Designing a nanobody against a Clostridium DUF3343 protein

The target is a DUF3343 domain-containing protein from Clostridium: MDKYYILVFNNTHEAMKAESVCKSEKIKPTMMPTPSYITKSCGISLKVDEIQFKNVKELINNEKFTIKSIYLKDKTSYCEVSI

The starting binder is a 126-residue nanobody: EVQLVESGGGLVQAGDSLRLSCTASGRIFSIILMAWFRQAPGKEREFVSVIFLETGFTDYADSVRGRFSISADSAKNTVYLQMNSLKPEDTAVYYCAVYRRVLDDSGRVIGYDWHWGQGTQVTVSS

Structure prediction before any mutation:
């Protein structure tokens, strides 16, 4: 419930594309402000629920959209994750 | 349904300032953020600025950072873009956009989408 992933982008175009692709696959990401601890990225990120991340990872691996980095947020902690 | 009305565009000279306004009406309680985009002739629409209404967080494209300022007046359901030190490369149609919750009949959030204004022309002559 308190765990979610943050998709970080190089620019807003890529964030909007990612949101659109996810919606077409019936995934419901939410736009959010990029957390202050993440630098050199655009200020808009996508929040993805833990349950839906498996499907989002498949979209990224199949090059349906491009991201800069991914973070896992768990209550007060966070870490960058690899896929 | 949300309606957006942009205003404040016009013809100005380099170095001048303009303030754009965007007023939202209708189902405004669903709006998460308001943003400005622009599109110059023959180019793709590009991000300019965003404000997240709940938190007040703002951000800007690098090309306008330090010159443009976004603000909101929640009492008027209006967002403003103050554009200072305008340059000819700022010439574009400026679009207001909102990102909003989509609700079902029971008030449950079932998704999110963008809603776009009609745009207002800004022309900066040298």
């Amino acid at each position: 419930m308190d765990k979610y992933y943050i998709l970080v982008f190089n620019n807003t175009h890529e964030a909007m594309k990612a949101e659109s692709v996810c919606k077409s696959e019936k995934i419901k990401p939410t736009m959010m402000p990029t957390p202050s601890y993440i630098t050199k990225s655009c200020g808009i990120s996508l929040k993805v629920d833990e349950i839906q991340f498996k499907n989002v990872k498949e979209l990224i691996n199949n090059e349906k959209f491009t991201i800069k980095s991914i973070y896992l947020k768990d209550k007060t902690s966070y870490c960058e994750v690899s896929i | 349904e949300v309606q957006l009305v942009e205003s404040g565009g016009g013809l100005v000279q380099a170095g001048d300032s303009l303030r754009l306004s965007c007023t939202a009406s209708g189902r405004i309680f669903s709006i998460i953020l308001m943003a400005w985009f622009r599109q110059a002739p023959g180019k793709e629409r590009e991000f300019v600025s965003v404000i997240f209404l709940e938190t007040g967080f703002t951000d800007y494209a690098d090309s306008v950072r330090g010159r443009f300022s976004i603000s909101a007046d929640s009492a008027k359901n209006t967002v403003y873009l103050q554009m200072n030190s305008l340059k000819p490369e700022d010439t574009a149609v400026y679009y207001c956009a909102v990102y909003r919750r989509v609700l079902d009949d029971s008030g449950r959030v079932i998704g999110y989408d963008w809603h776009w204004g009609q745009g207002t022309q800004v022309t900066v002559s040298s």

The site on the target spans helix residues T12, M16, E19 and K23, strand residues T30 to P33 and I44, and loop residues P29, C42 and G43. Much of it is nonpolar, with E19 and K23 supplying the charges. The nanobody meets it with its CDR2 and CDR3 loops and several framework aromatics. Numbering is sequential along each chain.

Every structure and outcome here comes from computation, so experiments might tell a different story. Each trial alters the best design so far, called the template.

1. Only gains in predicted binding earn a place, so does R100A qualify? Result: it does; predicted binding goes up. Neither arginine nor alanine at this CDR3 position keeps a steady contact with the target, but the nanobody shifts. Binder L33 now rests on target M31 and I44, and binder V50 on target M16. Binder F37 leaves target T12, binder F57 leaves target P33, and the backbone of binder Y112 loses its hydrogen bond to target K23. The benefit is probably indirect, through the new seating. R100A joins the template.

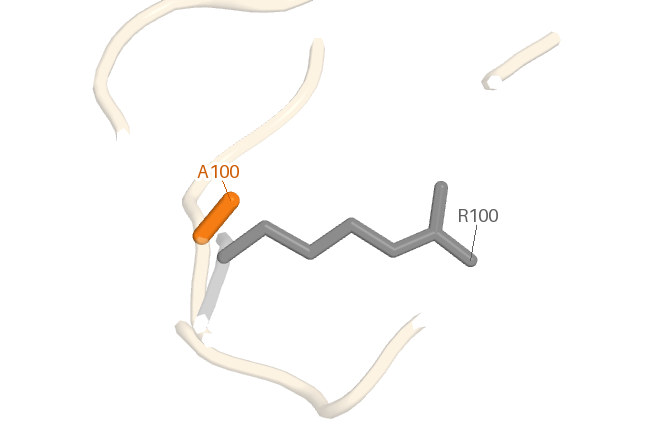
R100A, with no target residue near enough to draw; close-ups show the old side chain in gray, the new in orange and target residues in blue. Each close-up shows one of several predicted models, with close polar atoms joined by dashes; only those that persist from model to model count as bonds in the text.

2. Does modelled binding rise after F52M? Result: yes, it is predicted to rise sharply. In CDR2, phenylalanine lies against target M32 and P33, whereas methionine touches P33 and I44. Its flexible chain may fit this nonpolar patch better than a rigid ring. The gain comes even though target E19 loses a hydrogen bond to binder W114 and ends up near the like charge of binder D113. F52M is carried forward.

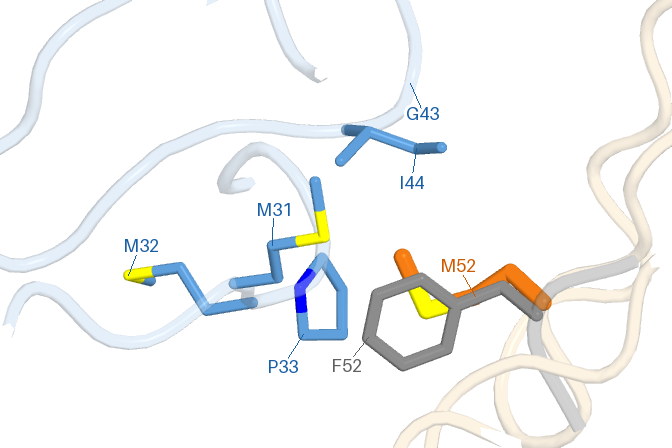
F52M beside target M31, M32, P33, G43 and I44.

3. Is it true that I32T with D59F would leave predicted binding unaffected? Result: no, it is expected to drop steeply. In the template, I32 in CDR1 only grazes target M31, while D59 in CDR2 hydrogen-bonds to both the backbone and side chain of target T12. The variant has no reliable docked position. Phenylalanine cannot make those bonds, a plausible cause, but the two substitutions are not tested separately. The template stands.

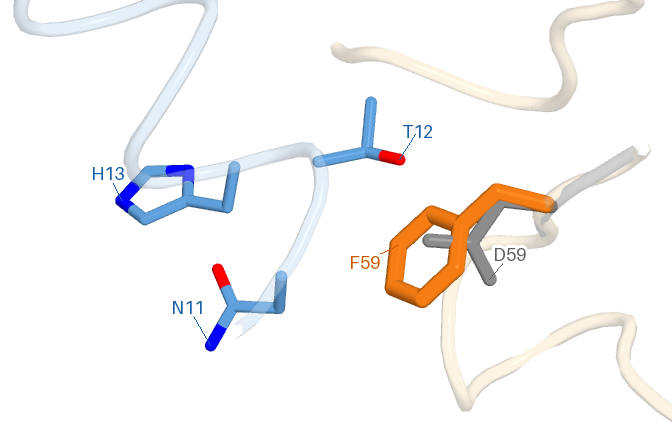
D59F overlaid on the template's pose, near target N11, T12 and H13.

4. Do L33I and E54K together make the cut? Result: they don't; computed binding is flat. In CDR1, isoleucine keeps leucine's contact with target M31 but loses I44. In CDR2, E54 brushes target P33, and lysine finds no lasting partner. Binder V50 picks up target T12, so the small changes may cancel out. Neither substitution is kept.

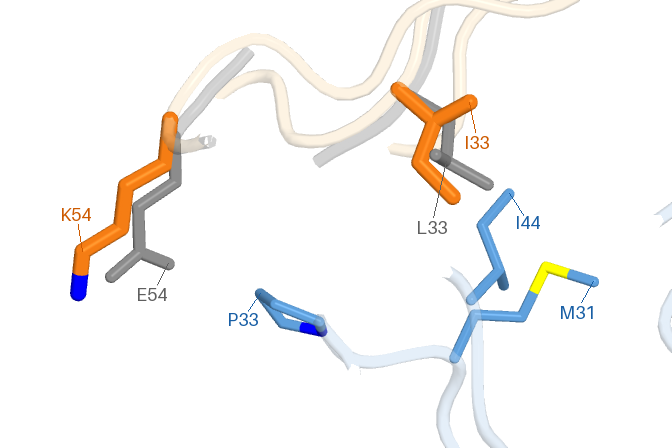
L33I and E54K with target M31, P33 and I44.

5. Is binding predicted to rise after E54Y and Y99H? Result: no, it is predicted to fall. Binder Y54 makes no steady contact. In CDR3, histidine still lies against target M31, but trades the template tyrosine's hydrogen bond to the M31 backbone for one to target E19. New bonds from binder Y112 to that backbone and binder W114 to E19 do not rescue the pair. The tyrosine's bond may matter, though E54Y could share the blame. Both are dropped.

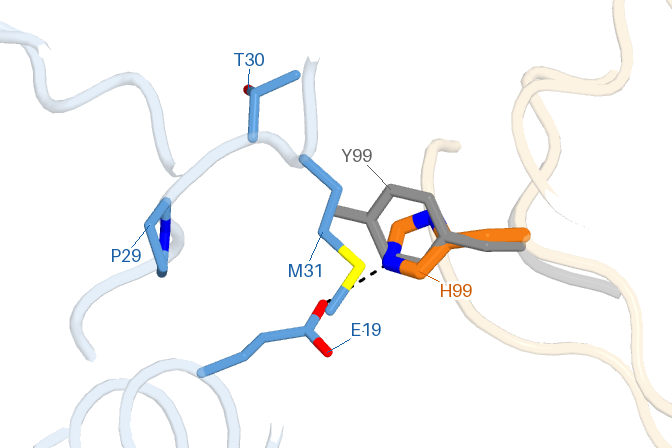
Y99H among target E19, P29, T30 and M31.

6. Would Y112I with D113Y leave modelled binding as it is? Result: no, a large drop is predicted. In the template's CDR3, Y112 leans on target T30, and D113 forms a salt bridge with target K23 while sitting near target E19. The variant cannot be placed with confidence. Losing the ring, the salt bridge or both may outweigh any relief of charge repulsion. The template is unchanged.

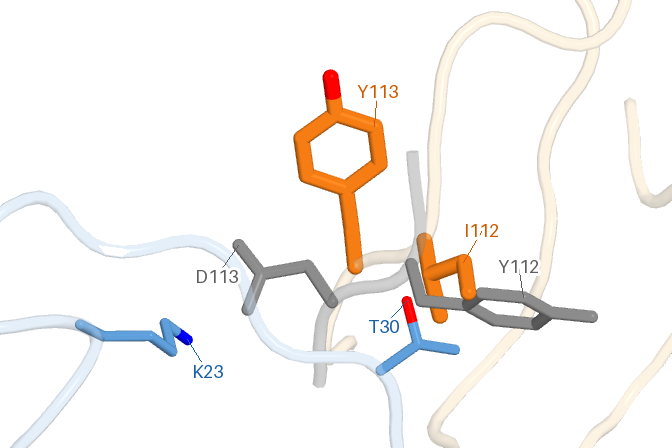
Y112I and D113Y overlaid on the template's pose, with target K23 and T30.

7. Does V50P qualify as an improvement? Result: it doesn't; predicted binding holds level. This CDR2 valine touches target M16 and I44, and proline touches T12 and I44. Nearby, binder F47 moves from target M16 to H13, and binder M52 adds target M32. Binder L33 loses target I44, and binder D59 its bond to the target T12 backbone. A compact nonpolar replacement seems tolerable, but valine stays.

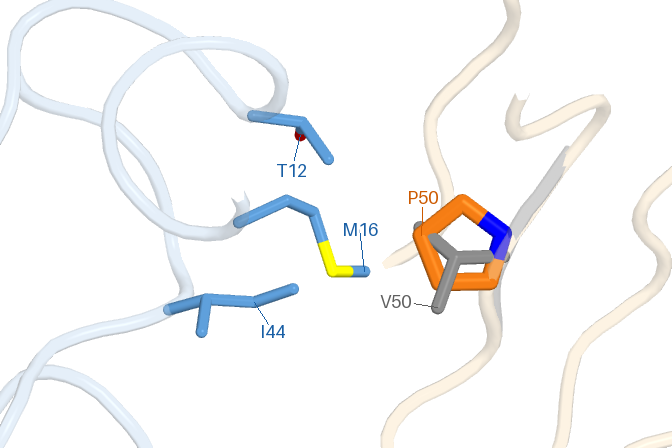
V50P with target T12, M16 and I44.

8. Does computed binding increase with W114I? Result: no, it is predicted to fall a long way. The CDR3 tryptophan spans target M16 and M31, and without it no convincing complex emerges. Methionines pack well against broad aromatic faces, and isoleucine is probably too small to cover both. W114 stays.

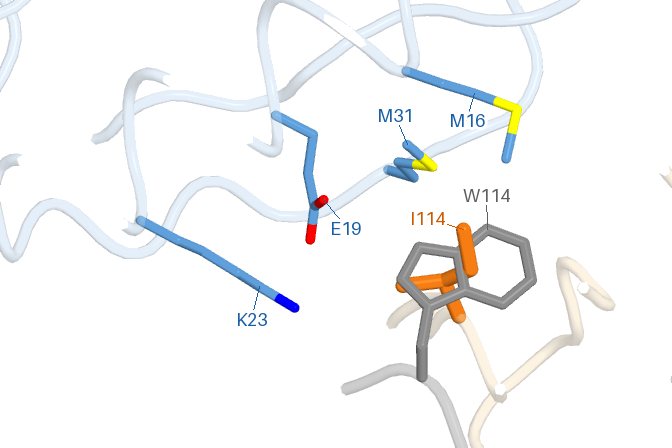
W114I with target M16, E19, K23 and M31.

9. Is it true that L53W would make no difference? Result: yes, predicted binding is essentially unaffected. Neither side chain at this CDR2 position steadily engages the target, which may be why the bulk is tolerated. Binder W114 gains a hydrogen bond to target E19, binder L33 loses target I44, and binder D113 parts from both target E19 and K23. The substitution is not adopted.

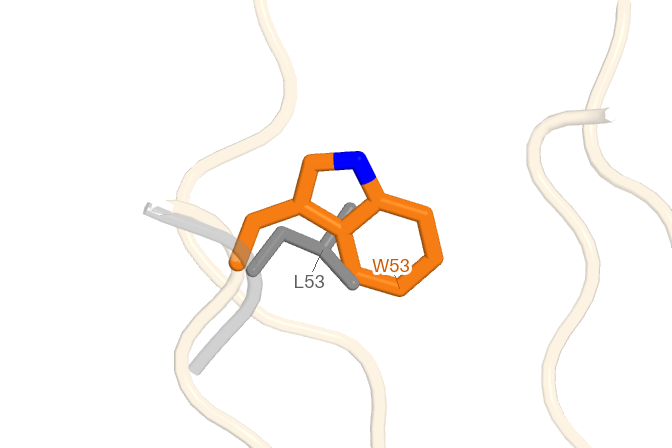
L53W, with no target residue close enough to show.

10. Does Y99W earn a place? Result: it doesn't; modelled binding goes down. Tryptophan presses against target E19 and M31, and binder M52 adds target M32, but the hydrogen bond to the M31 backbone is gone. The histidine variant also loses that bond from position 99, which suggests that the tyrosine hydroxyl is worth more than extra packing. Y99 stays.

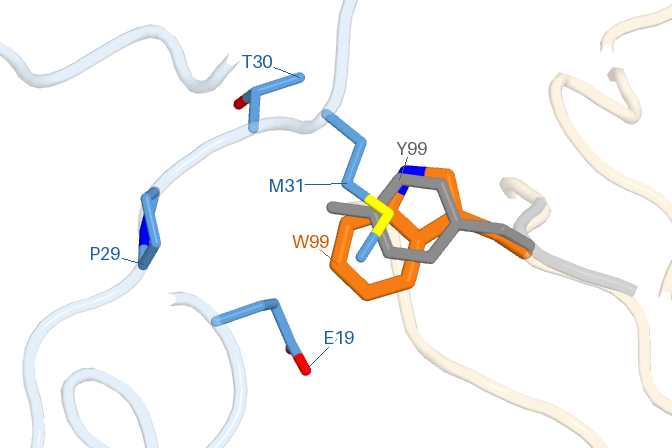
Y99W among target E19, P29, T30 and M31.

11. Does predicted binding climb after F57T? Result: no, it is expected to fall heavily. The CDR2 phenylalanine covers target C42, G43 and I44, while threonine only skims G43. The nanobody shifts: binder V50 loses target M16, binder M52 swaps target I44 for M32, and binder D59 loses its bond to the target T12 backbone. Glycine leaves the backbone exposed, and a flat ring lying there probably steadies the neighbouring contacts. The template stands.

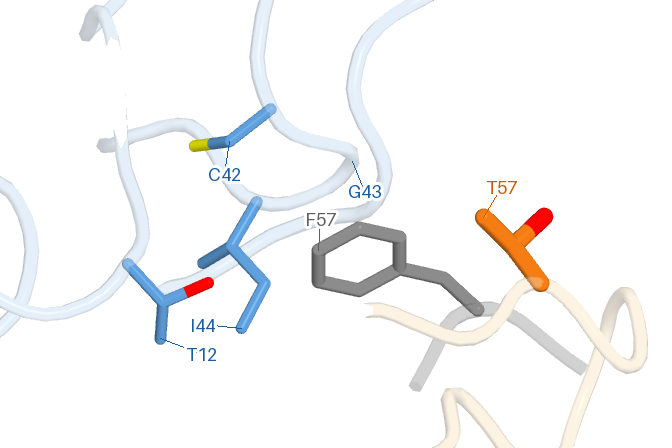
F57T with target T12, C42, G43 and I44.

12. Would V50K leave computed binding untouched? Result: no, a severe drop is predicted. Valine sits against target M16 and I44, and the lysine variant finds no dependable binding position. Since proline is tolerated, the likely trouble is burying a long, charged side chain among nonpolar ones. Valine stays.

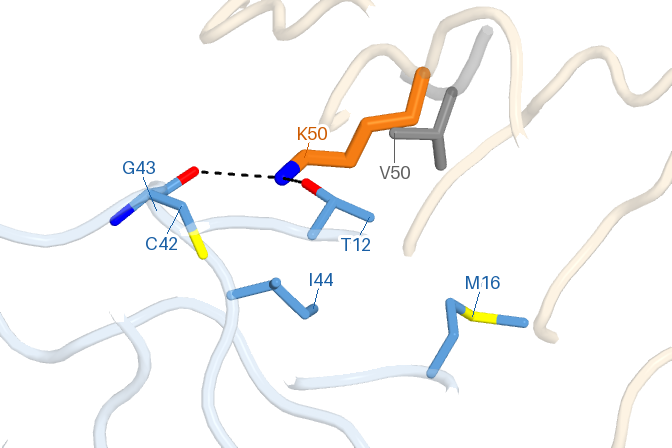
V50K with target T12, M16, C42, G43 and I44.

13. Is W114V worth keeping? Result: it isn't; predicted binding goes far down. The ring that covers target M16 and M31 is removed, and the modelled complex becomes uncertain, as it does with isoleucine. Being nonpolar is apparently not enough here without tryptophan's size or shape. The template keeps W114.

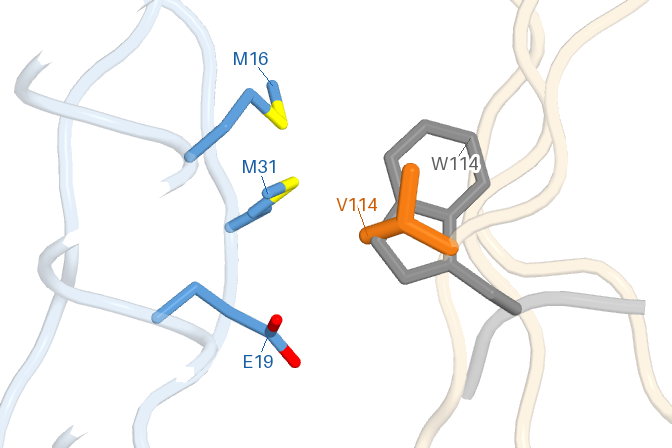
W114V with target M16, E19 and M31.

14. Does modelled binding rise after F57W and G111D? Result: yes, it is predicted to rise. Tryptophan covers the same target residues as phenylalanine, C42, G43 and I44, while CDR3 position 111 has no steady contact before or after. The larger ring may cover the patch more fully, but the contacts do not explain the gain, and neither substitution can be credited alone. Both join the template.

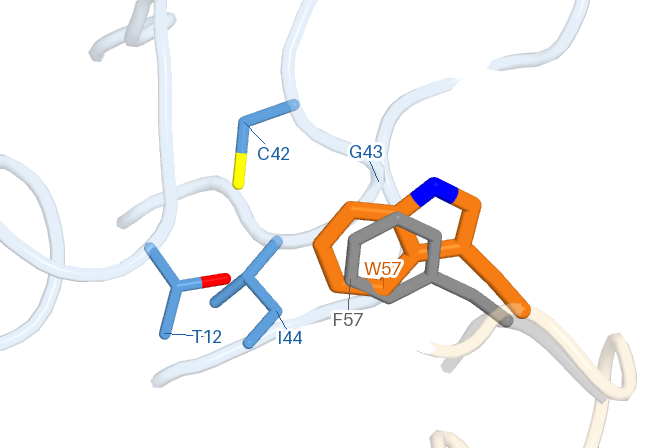
F57W with target T12, C42, G43 and I44.

15. Is it true that V50L would leave predicted binding unaffected? Result: yes, the prediction is about the same. In this template valine touches target I44, and so does leucine. Binder L33 loses target M31 and I44, while target E19 gains a hydrogen bond from binder W114 and is no longer close to binder D113. A slightly larger nonpolar residue seems to fit without helping, so valine stays.

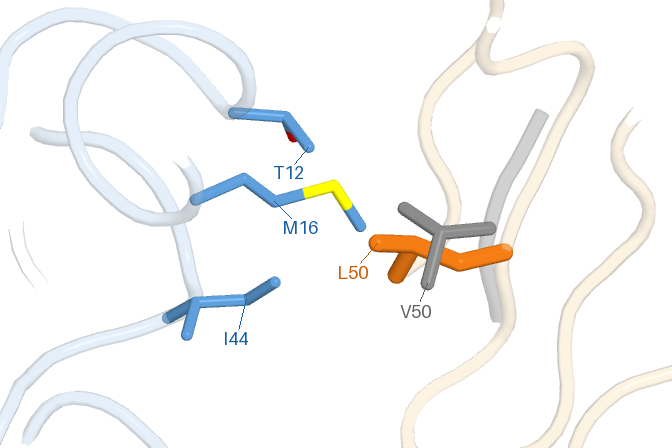
V50L with target T12, M16 and I44.

16. Does W57T make the cut? Result: it doesn't; computed binding drops sharply. Tryptophan's coverage of target C42, G43 and I44 shrinks to a glancing touch on G43. Binder L33 loses target I44, and a new hydrogen bond from binder W114 to target E19 does not compensate. As with F57T, the patch appears to need a broad side chain. W57 stays.

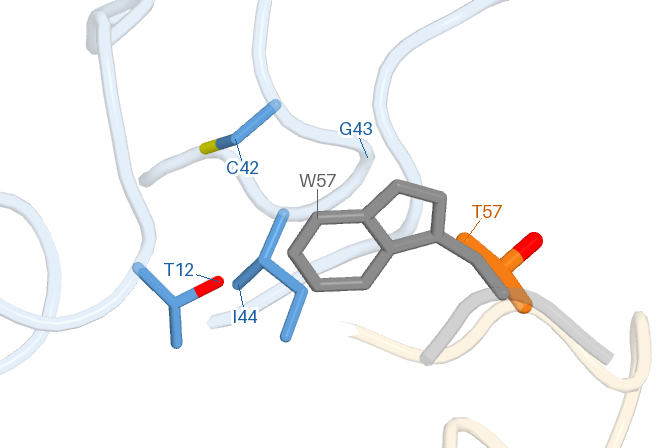
W57T with target T12, C42, G43 and I44.

The best design is that of trial 14, carrying R100A, F52M, F57W and G111D. It is predicted to bind far better than the start, with a confidently modelled interface.

Its sequence is: EVQLVESGGGLVQAGDSLRLSCTASGRIFSIILMAWFRQAPGKEREFVSVIMLETGWTDYADSVRGRFSISADSAKNTVYLQMNSLKPEDTAVYYCAVYARVLDDSGRVIDYDWHWGQGTQVTVSS

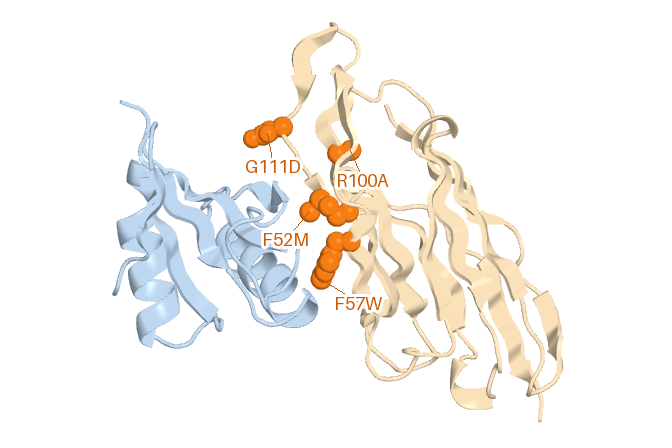
The final complex, with the target in pale blue, the binder in pale orange and side chains that differ from the start as orange spheres.

What does this target want from a binder? The predictions favor large aromatics on two patches: tryptophan or phenylalanine at binder position 57 over target C42, G43 and I44, and tryptophan at 114 across target M16 and M31. They prefer methionine to phenylalanine at binder position 52, against target P33 and I44, and accept valine, proline or leucine at 50. Binder L33, F37 and F47 complete the nonpolar face, and alanine beats arginine at 100 without a steady contact of its own.

Among polar contacts, the predictions favor binder Y99 bonding to the target M31 backbone. Binder D59 on target T12, Y112 on target T30 and D113 on target K23 also look worth keeping, although each is changed only as part of a pair. The things to avoid are small side chains at binder positions 57 and 114, lysine at 50, and replacements at 99 that give up the backbone hydrogen bond.